Design review: a 66-residue minibinder against an HTH araC/xylS-type domain-containing protein from Bacteroidota

The target is an HTH araC/xylS-type domain-containing protein from Bacteroidota, and the sequence used may be one domain of it.

Target sequence: MSVFIILIGYFGLKQKEIFIQYPDSSIEYVTEPKPKYSGVVMKETDAKKYVSKIRSFMSNEKPYLDANLSLPGLAEKLNIPSHHLSRVINEQFNVNFFDFVNQYRVDEVKSRMDNPEFENLTILGIAFDCGFNTKSAFNRVFKKLTGFTPSEYKKQL

Starting binder: SMKEELKEIIEEIFDLSYKEAKKKLEKKYGDVSYEVIYALQSGFYFEFDMSDEEWSNILEKLKKNQ

Modelled complex:
Amino acid sequence: MSVFIILIGYFGLKQKEIFIQYPDSSIEYVTEPKPKYSGVVMKETDAKKYVSKIRSFMSNEKPYLDANLSLPGLAEKLNIPSHHLSRVINEQFNVNFFDFVNQYRVDEVKSRMDNPEFENLTILGIAFDCGFNTKSAFNRVFKKLTGFTPSEYKKQL
Amino acid sequence: SMKEELKEIIEEIFDLSYKEAKKKLEKKYGDVSYEVIYALQSGFYFEFDMSDEEWSNILEKLKKNQ
């Protein structure tokens, strides 16, 4: 397991908030039996409440515009445990955290491309303002979600 | 190199769900925690660019703590 220890060390040094805010998280989600005391109560009704709270917060507060948004950071803003947030995103939305957030970022980019207020910005300038960190991630996510490159999409507006 | 292997892993899983990424990595590496998968996937979106010298320094520090 030394390769994974090295990977954890690498990401810990480069992405401090991921490892510092998530230091003792064990795999309870997949490799452990469901928590016996709380897992049964945390079923569909609780999950649906979390889904509604998460969607409302994303729409109202737009935390996805922060390029440094992390899963622990979003969970803190929502006042729910990180492992509950990760569970809801994985089970109810069936995506990883980054794709979940980036769906909202893409929608914001699309909205700004069609808005005269932003007509003097480059497409990449808009993408970075919407919370994307890299050109590569933006282009890959945008094409996956819209079927077009960002340039192709803008030309059709 | 280990840097290239890391990039290949990240490219393979960055856009997979947790369950899909876990299945794919288990074939090669055995049981992999959620935190490791989350950290690997983050590497695509934050673009960790590290020189071979920086890699060597990190590896040396980790070996000393072993």

Every structure and every change in binding described here is computed by a model; nothing was measured in the lab.

The first candidate carries E11F, E47P and L62F. In the starting design, E11 on helix 1 forms a salt bridge with the target's R140, E47 in a loop rests against the target's T134, and L62 on helix 4 has no steady contact with the target. Here's the takeaway for the trio: predicted binding deteriorates sharply, and the starting design remains the incumbent. The model cannot place this binder with confidence, so its new contacts can't be read. One plausible factor is that phenylalanine has no negative charge to offer R140.

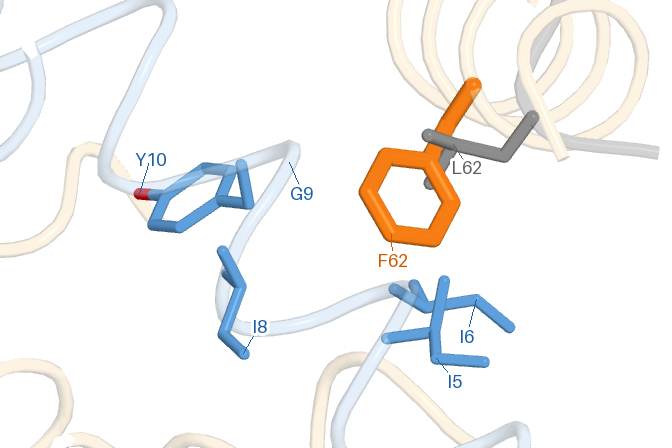
Close-up of L62F, with the variant laid onto the earlier design's pose: the old side chain is gray, the new one orange, and the target's I5, I6, I8, G9 and Y10 blue. The close-ups each come from a single predicted structure, whose polar contacts are dashed; a bond that most other predictions lack is treated as absent in the text.

The next candidate combines K19V on helix 2, A39Y on helix 3 and L59I on helix 4. None of the three original residues holds a steady contact with the target. Introducing these mutations into the binder greatly decreases its predicted affinity for the target, so none is kept. Again the modelled placement is too uncertain to interpret. A39Y is the largest change in size, and its bulky ring may be hard to accommodate, but the mutations came together and the contacts don't single it out.

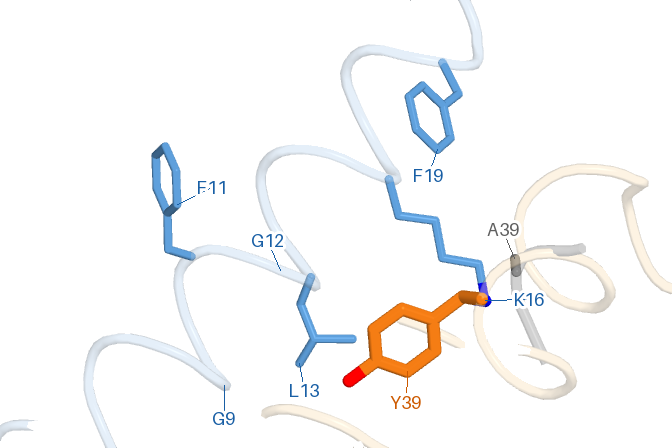
Close-up of A39Y, showing the target's G9, F11, G12, L13, K16 and F19.

The next candidate has I10L and F14S on helix 1 and F48M in a loop. F14 makes a backbone hydrogen bond to the target's N96, and its ring lies against the target's R140; I10 and F48 have no steady target contact. Together these mutations make predicted binding far weaker, and the incumbent stands. No trustworthy pose emerges. Because two of the three positions had no target contact to lose, the contacts don't settle the cause.

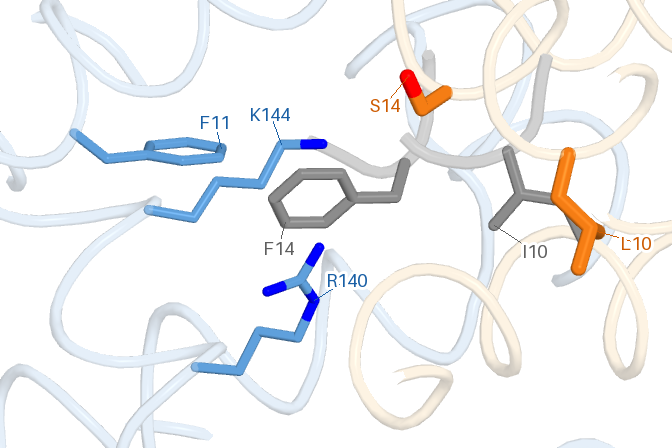
Close-up of F14S and I10L, showing the target's F11, R140 and K144.

Now come D15F, Y34F and D49Q. D15, in the loop after helix 1, forms a salt bridge with the target's K144. Y34 on helix 3 sits against the target's S86, and D49 in a loop touches nothing steadily. The entry for this set lists its effect on predicted binding as strongly unfavorable, and the incumbent is unchanged. The new interface can't be resolved. A likely contributor is D15F, which replaces a negative charge facing a lysine with a neutral ring.

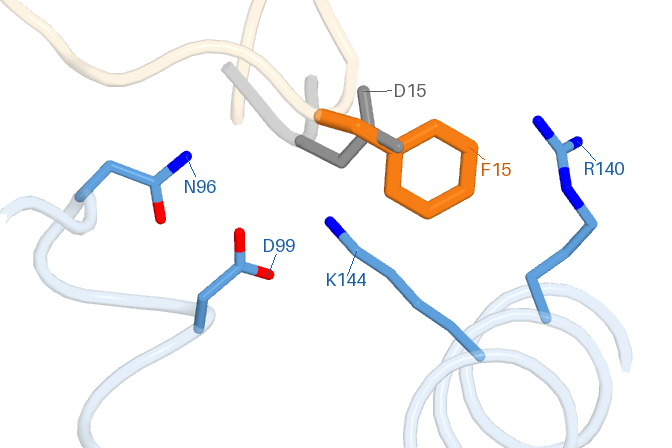
Close-up of D15F, with the variant laid onto the earlier design's pose, showing the target's N96, D99, R140 and K144.

The following candidate tries E11D on helix 1, G43K on helix 3 and D49S in a loop. E11 still holds its salt bridge to the target's R140, while G43 and D49 have no steady partners there. Computationally, the binder carrying these mutations binds far less favorably than the incumbent, which stays in place. The model gives no reliable view of the new contacts. Aspartate keeps the charge but is shorter than glutamate, so it may reach R140 less well; G43K and D49S remain equally open as causes.

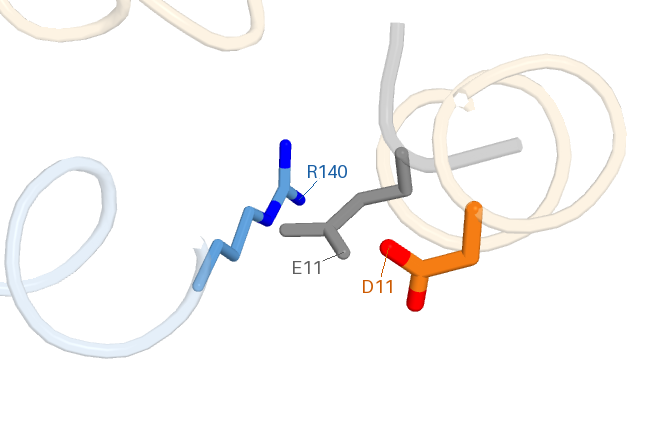
Close-up of E11D, showing the target's R140.

The next set is D31N and E47D, both in loops, with W55I on helix 4. Only E47 touches the target, resting against T134. Carrying these mutations, the binder is predicted to bind far worse than the incumbent, and all three are dropped. Its pose is too uncertain to describe. The contacts don't explain the loss. W55 is a large aromatic residue away from the target, so its replacement may matter within the binder itself.

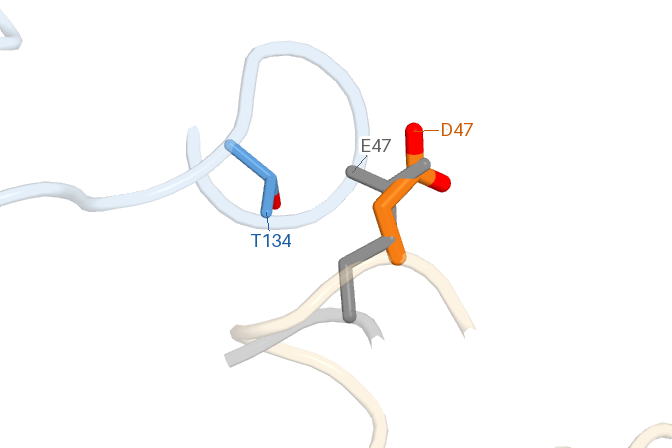
Close-up of E47D, with the variant laid onto the earlier design's pose, showing the target's T134.

Next are Y18F on helix 2 and E35Q and Y38E on helix 3. Y18 lies against the target's N90, and E35 has no steady contact. Y38 nestles among the target's L71, F97 and F98, and its side chain hydrogen-bonds to the backbone of L71. Here's the takeaway for this group: predicted binding deteriorates severely, and the incumbent holds. No dependable placement is found. Y38E probably contributes, since a charged glutamate is a poor match for such a greasy, aromatic patch.

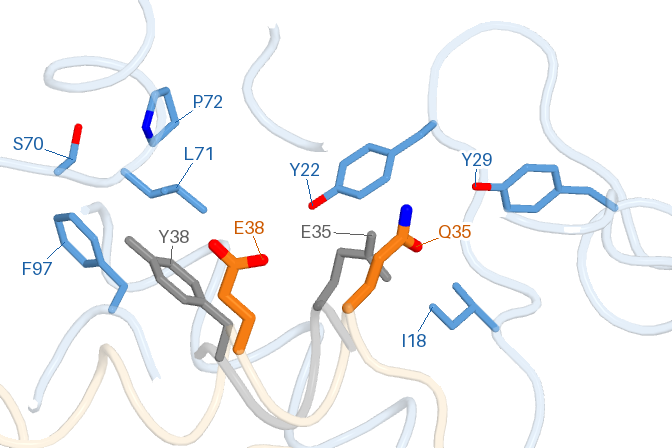
Close-up of Y38E and E35Q, showing the target's I18, Y22, Y29, S70, L71, P72 and F97.

The next candidate carries S17T and E47D, both in loops. S17 sits against the target's V95, and E47 against its T134. Introducing the pair into the binder increases its predicted affinity for the target, so both mutations are carried forward in a new incumbent. T17 now touches N94 as well as V95, and D47 keeps its place on T134. The pose shifts: Y18 gains a backbone hydrogen bond to N90, and M50 and E54 reach F11, while L6 leaves Y10 and Y34 leaves S86. Threonine's extra methyl group likely gives it more surface to bury. E47D also appeared in the previous losing trio with D31N and W55I, so it is probably not harmful by itself.

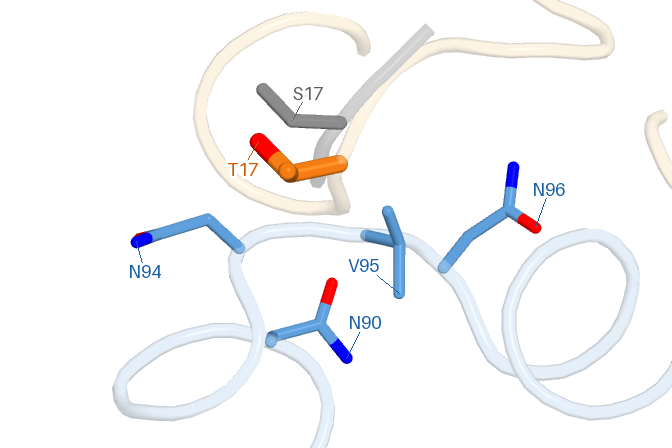
Close-up of S17T, showing the target's N90, N94, V95 and N96.

On this new incumbent, the next candidate tests L16S in a loop, Y18K on helix 2 and E35R on helix 3. L16 and Y18 make backbone hydrogen bonds to the target's N96 and N90, and E35 now rests on its I18 and Y22. These mutations make predicted binding far weaker, and the incumbent keeps its place. The model can't settle on an interface. Two of the changes add positive charge, which may sit poorly against a site that already presents R140 and K144.

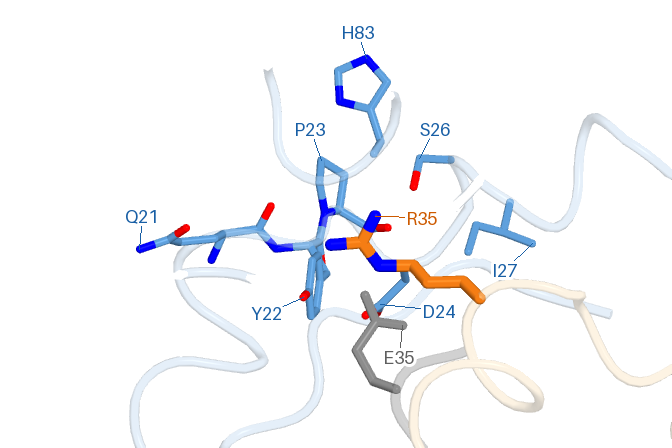
Close-up of E35R, with the variant laid onto the earlier design's pose, showing the target's Q21, Y22, P23, D24, S26, I27 and H83.

Two helix 4 mutations follow, E53R and I58P. E53 has no steady target contact, and I58 only grazes the target's F11. The entry for E53R and I58P lists their effect on predicted binding as strongly unfavorable, and neither is kept. No firm pose results. Proline can't supply the backbone hydrogen bond that a helix normally uses, so I58P may well disturb helix 4.

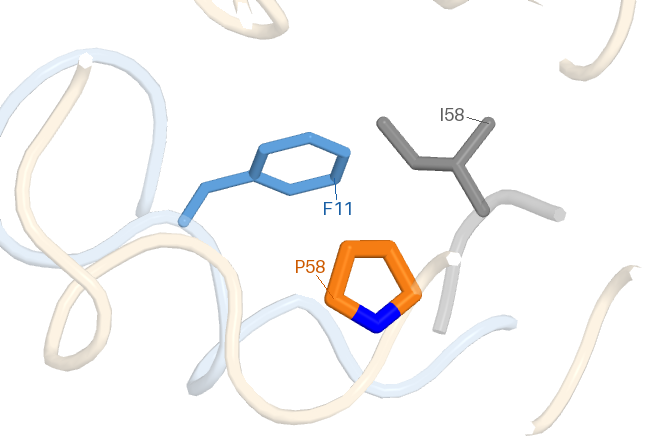
Close-up of I58P, with the variant laid onto the earlier design's pose, showing the target's F11.

Another pair revisits helices 2 and 3 with Y18I and E35K. As before, Y18 bonds through its backbone to the target's N90, and E35 lies on I18 and Y22. Computationally, the binder carrying both mutations binds far less favorably than the incumbent, which is retained. The new contacts can't be trusted. Isoleucine offers no polar group to N90, which may hurt, but E35K also reverses a charge and could be just as responsible.

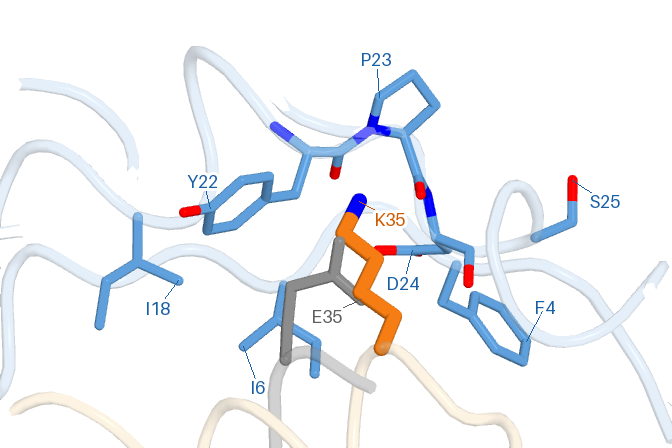
Close-up of E35K, with the variant laid onto the earlier design's pose, showing the target's F4, I6, I18, Y22, P23, D24 and S25.

The next candidate has F14A on helix 1, Y18D on helix 2 and M50L in a loop. F14 bonds through its backbone to the target's N96 and lies on R140, Y18 has its backbone bond to N90, and M50 touches F11. Carrying these mutations, the binder is predicted to bind better than the incumbent and takes its place. A14 keeps the backbone bond but gives up R140. D18 keeps the backbone bond to N90 and adds side-chain hydrogen bonds to S86 and N90. L50 only skims Y10, F11 and K14. As the pose shifts, E11 trades its salt bridge with R140 for a backbone hydrogen bond, D15 gains a salt bridge with R140, and Y45 reaches A137, while Y34 loses Y22 and D47 loses T134. Aspartate's polar group suits the serine and asparagine here, a likely but unisolated part of the gain.

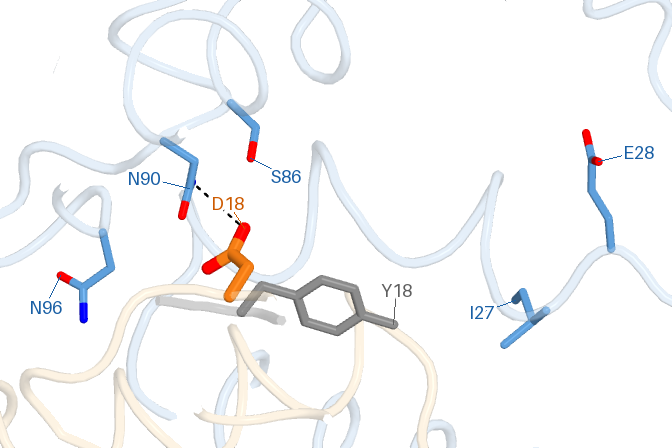
Close-up of Y18D, showing the target's I27, E28, S86, N90 and N96.

From this incumbent, the next candidate takes F46L on helix 3, F48P in a loop and I58M on helix 4. F46 lies on the target's I18 and N133, F48 on F11 and Q15, and I58 on L7 and Y10. Here's the takeaway: predicted binding deteriorates sharply, and the incumbent stays. This time the contacts are readable, and they have moved: L46 meets S2, P48 meets V3, and M58 meets V3 and F4. M2 and E5 pick up Y10, but E11 and D15 lose R140, and F44 loses A137. Giving up two aromatic rings probably weakens the fit.

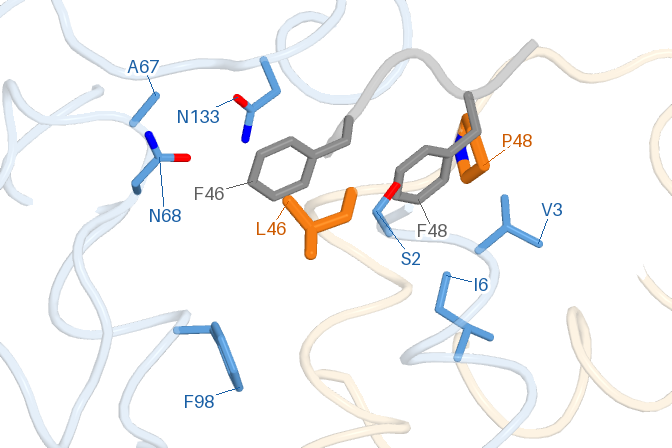
Close-up of F46L and F48P, showing the target's S2, V3, I6, A67, N68, F98 and N133.

The next set is D31E in a loop, L40I on helix 3 and L50K in a loop. D31 and L40 have no steady target contact, and L50 only skims the target's Y10, F11 and K14. Introducing these mutations into the binder greatly decreases its predicted affinity for the target, and the incumbent remains. None of the three new residues has a steady contact. F44 gains a backbone hydrogen bond to R140 and leans on K144, but loses A137; E11 and D15 both let go of R140. A lysine near K14 brings like charges together, which may count against L50K.

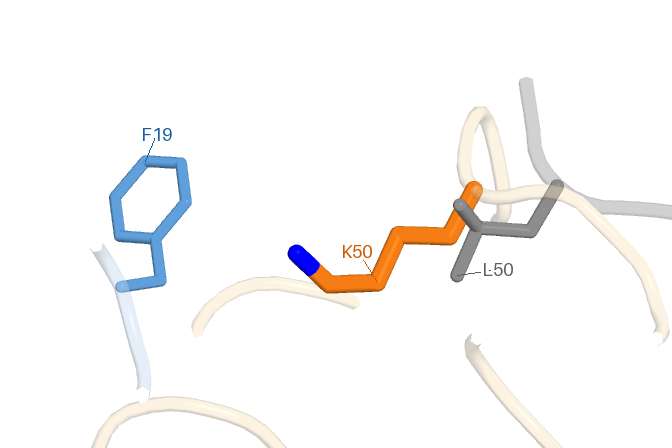
Close-up of L50K, with the old binder laid onto the new pose, showing the target's F19.

D15N and S33G, both in loops, now join K61R on helix 4. D15 has salt bridges with the target's R140 and K144, S33 has no steady contact, and K61 lies along I6. The three mutations make predicted binding far weaker, and none is adopted. The pose is unreliable. Asparagine is neutral and can't form a salt bridge, so D15N is a reasonable suspect, though not an isolated one.

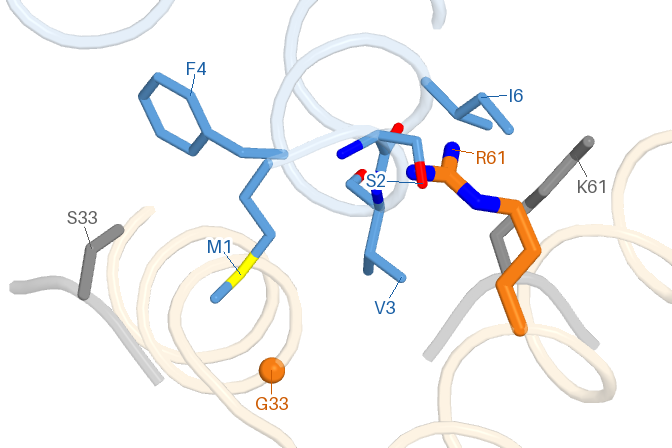
Close-up of K61R and S33G, with the variant laid onto the earlier design's pose, showing the target's M1, S2, V3, F4 and I6.

The next candidate carries L16F in a loop, F44M on helix 3 and L62M on helix 4. L16 bonds through its backbone to the target's N96, F44 rests on A137 and R140, and L62 has no steady contact. The entry for this trio lists its effect on predicted binding as strongly unfavorable, leaving the incumbent in place. F16 keeps the backbone bond, M44 holds only R140, and M62 finds L7. D15 now leans on K144, while E11 loses its bond to R140 and Y45 loses A137. Methionine lacks the flat aromatic ring of F44, which may make it a poorer partner here.

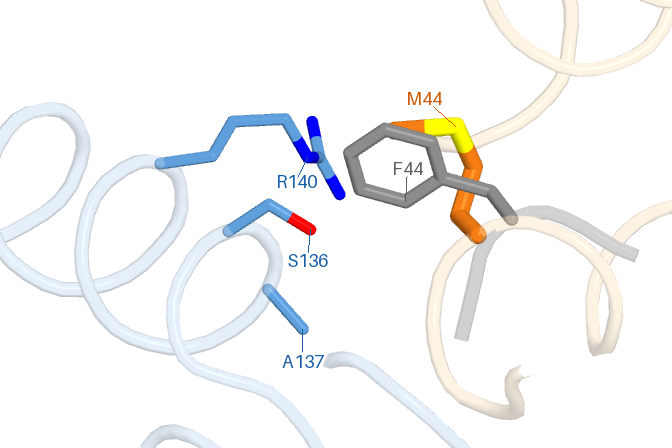
Close-up of F44M, showing the target's S136, A137 and R140.

Next come Y45F on helix 3, L50M in a loop and K61R on helix 4. Y45 lies on the target's F98 and A137, L50 skims Y10, F11 and K14, and K61 touches I6. Computationally, the binder carrying them binds far less favorably than the incumbent, which stands. F45 stays on F98 but swaps A137 for N102, M50 just brushes F11, and R61 moves to F4. T17 regains N94, K19 forms a salt bridge with E91, and D47 hydrogen-bonds to S136; against that, E11 and D15 lose R140 and F44 loses A137. This mixed tally doesn't explain so large a drop.

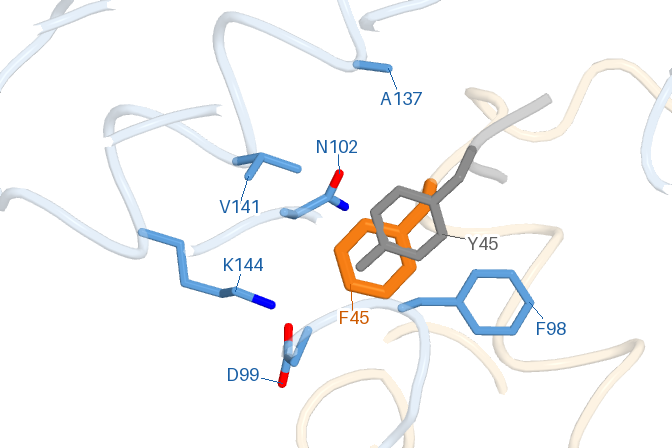
Close-up of Y45F, showing the target's F98, D99, N102, A137, V141 and K144.

The next pair is V36L on helix 3 and I58Y on helix 4. V36 rests on the target's F4, and I58 on its L7 and Y10. Carrying both, the binder is predicted to bind worse than the incumbent, a plain loss, and neither is kept. L36 makes only slight contact with I8, and Y58 with I8, G9 and L13, although K19 gains a salt bridge with E91. The bulkier tyrosine may not fit where isoleucine did.

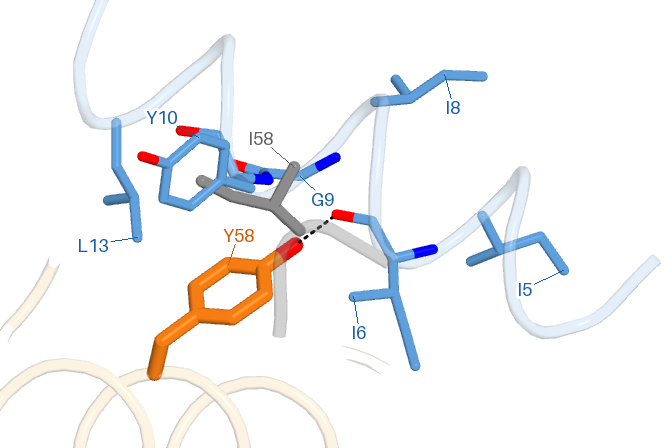
Close-up of I58Y, with the old binder laid onto the new pose, showing the target's I5, I6, I8, G9, Y10 and L13.

The next candidate has I13V on helix 1, S42R on helix 3 and S56K on helix 4. I13 lightly touches the target's N96, S42 sits on F98, and S56 has no steady contact. Here's the takeaway: predicted binding improves, and all three mutations are carried forward. V13 still brushes N96, K56 still touches nothing steadily, and R42 now covers I18 as well as F98. Y34 returns to Y22, E35 reaches F19 and Y38 adds I20, while E11 loses R140, F44 loses A137 and I58 loses L7. Arginine's longer side chain can cover more surface than serine's, a probable share of the gain.

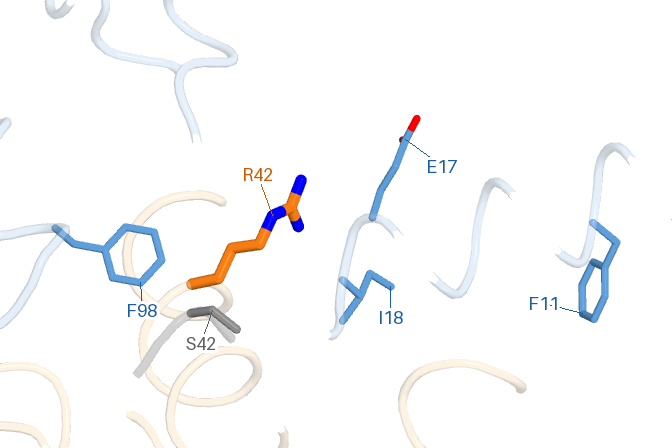
Close-up of S42R, showing the target's F11, E17, I18 and F98.

That last candidate is the best overall, and its predicted binding is far better than the starting design's. It combines I13V, F14A, S17T, Y18D, S42R, E47D, M50L and S56K.

Best design: SMKEELKEIIEEVADLTDKEAKKKLEKKYGDVSYEVIYALQRGFYFDFDLSDEEWKNILEKLKKNQ

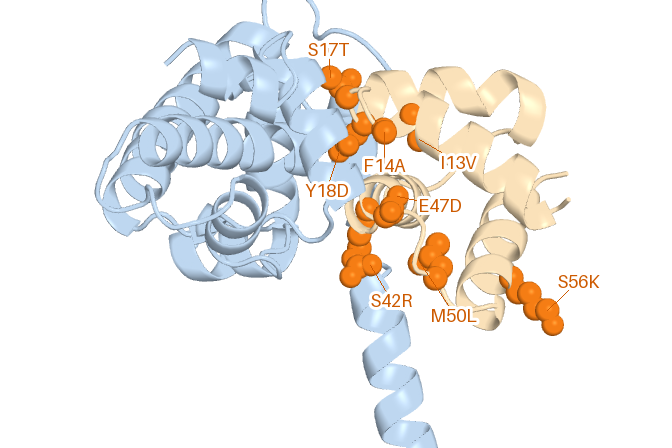
The whole final complex, with the target in pale blue, the binder in pale orange, and the side chains that differ from the start as orange spheres.

What this target wants, as far as the predictions go, is a polar edge beside a greasy, aromatic center. At the polar edge, they favor an acid at 15 to pair with K144; phenylalanine and asparagine there both appear only in losing sets. They favor aspartate at 18, where it meets S86 and N90, over phenylalanine, lysine or isoleucine, and threonine at 17 against N94 and V95. Positions 14 and 16 hold N96 through their backbones. Alanine suffices at 14, and leucine is the safer choice at 16.

Helix 3 supplies the center. The predictions favor tyrosine at 38, on I20, L71 and F98, and at 45, on F98 and V141 with a hydrogen bond to D99. They also favor phenylalanine at 44 and 46, by R140 and N133, and a long side chain such as arginine at 42, over I18 and F98. Aspartate suits 47, near T134 and S136. Glutamate at 35 is best left alone, since glutamine, arginine and lysine all came in losing sets. Around F19, the predictions favor keeping A39, N57, I58 and K61.

The things to avoid are a charge in place of Y38, proline at 47, 48 or 58, and proline, methionine or tyrosine in place of I58. E11 is less certain: both of its replacements were in losing sets, yet the best design no longer relies on its salt bridge. Since every candidate changed several residues at once, these are leanings, and single mutations at 15, 18, 42 and 58 would test them most directly.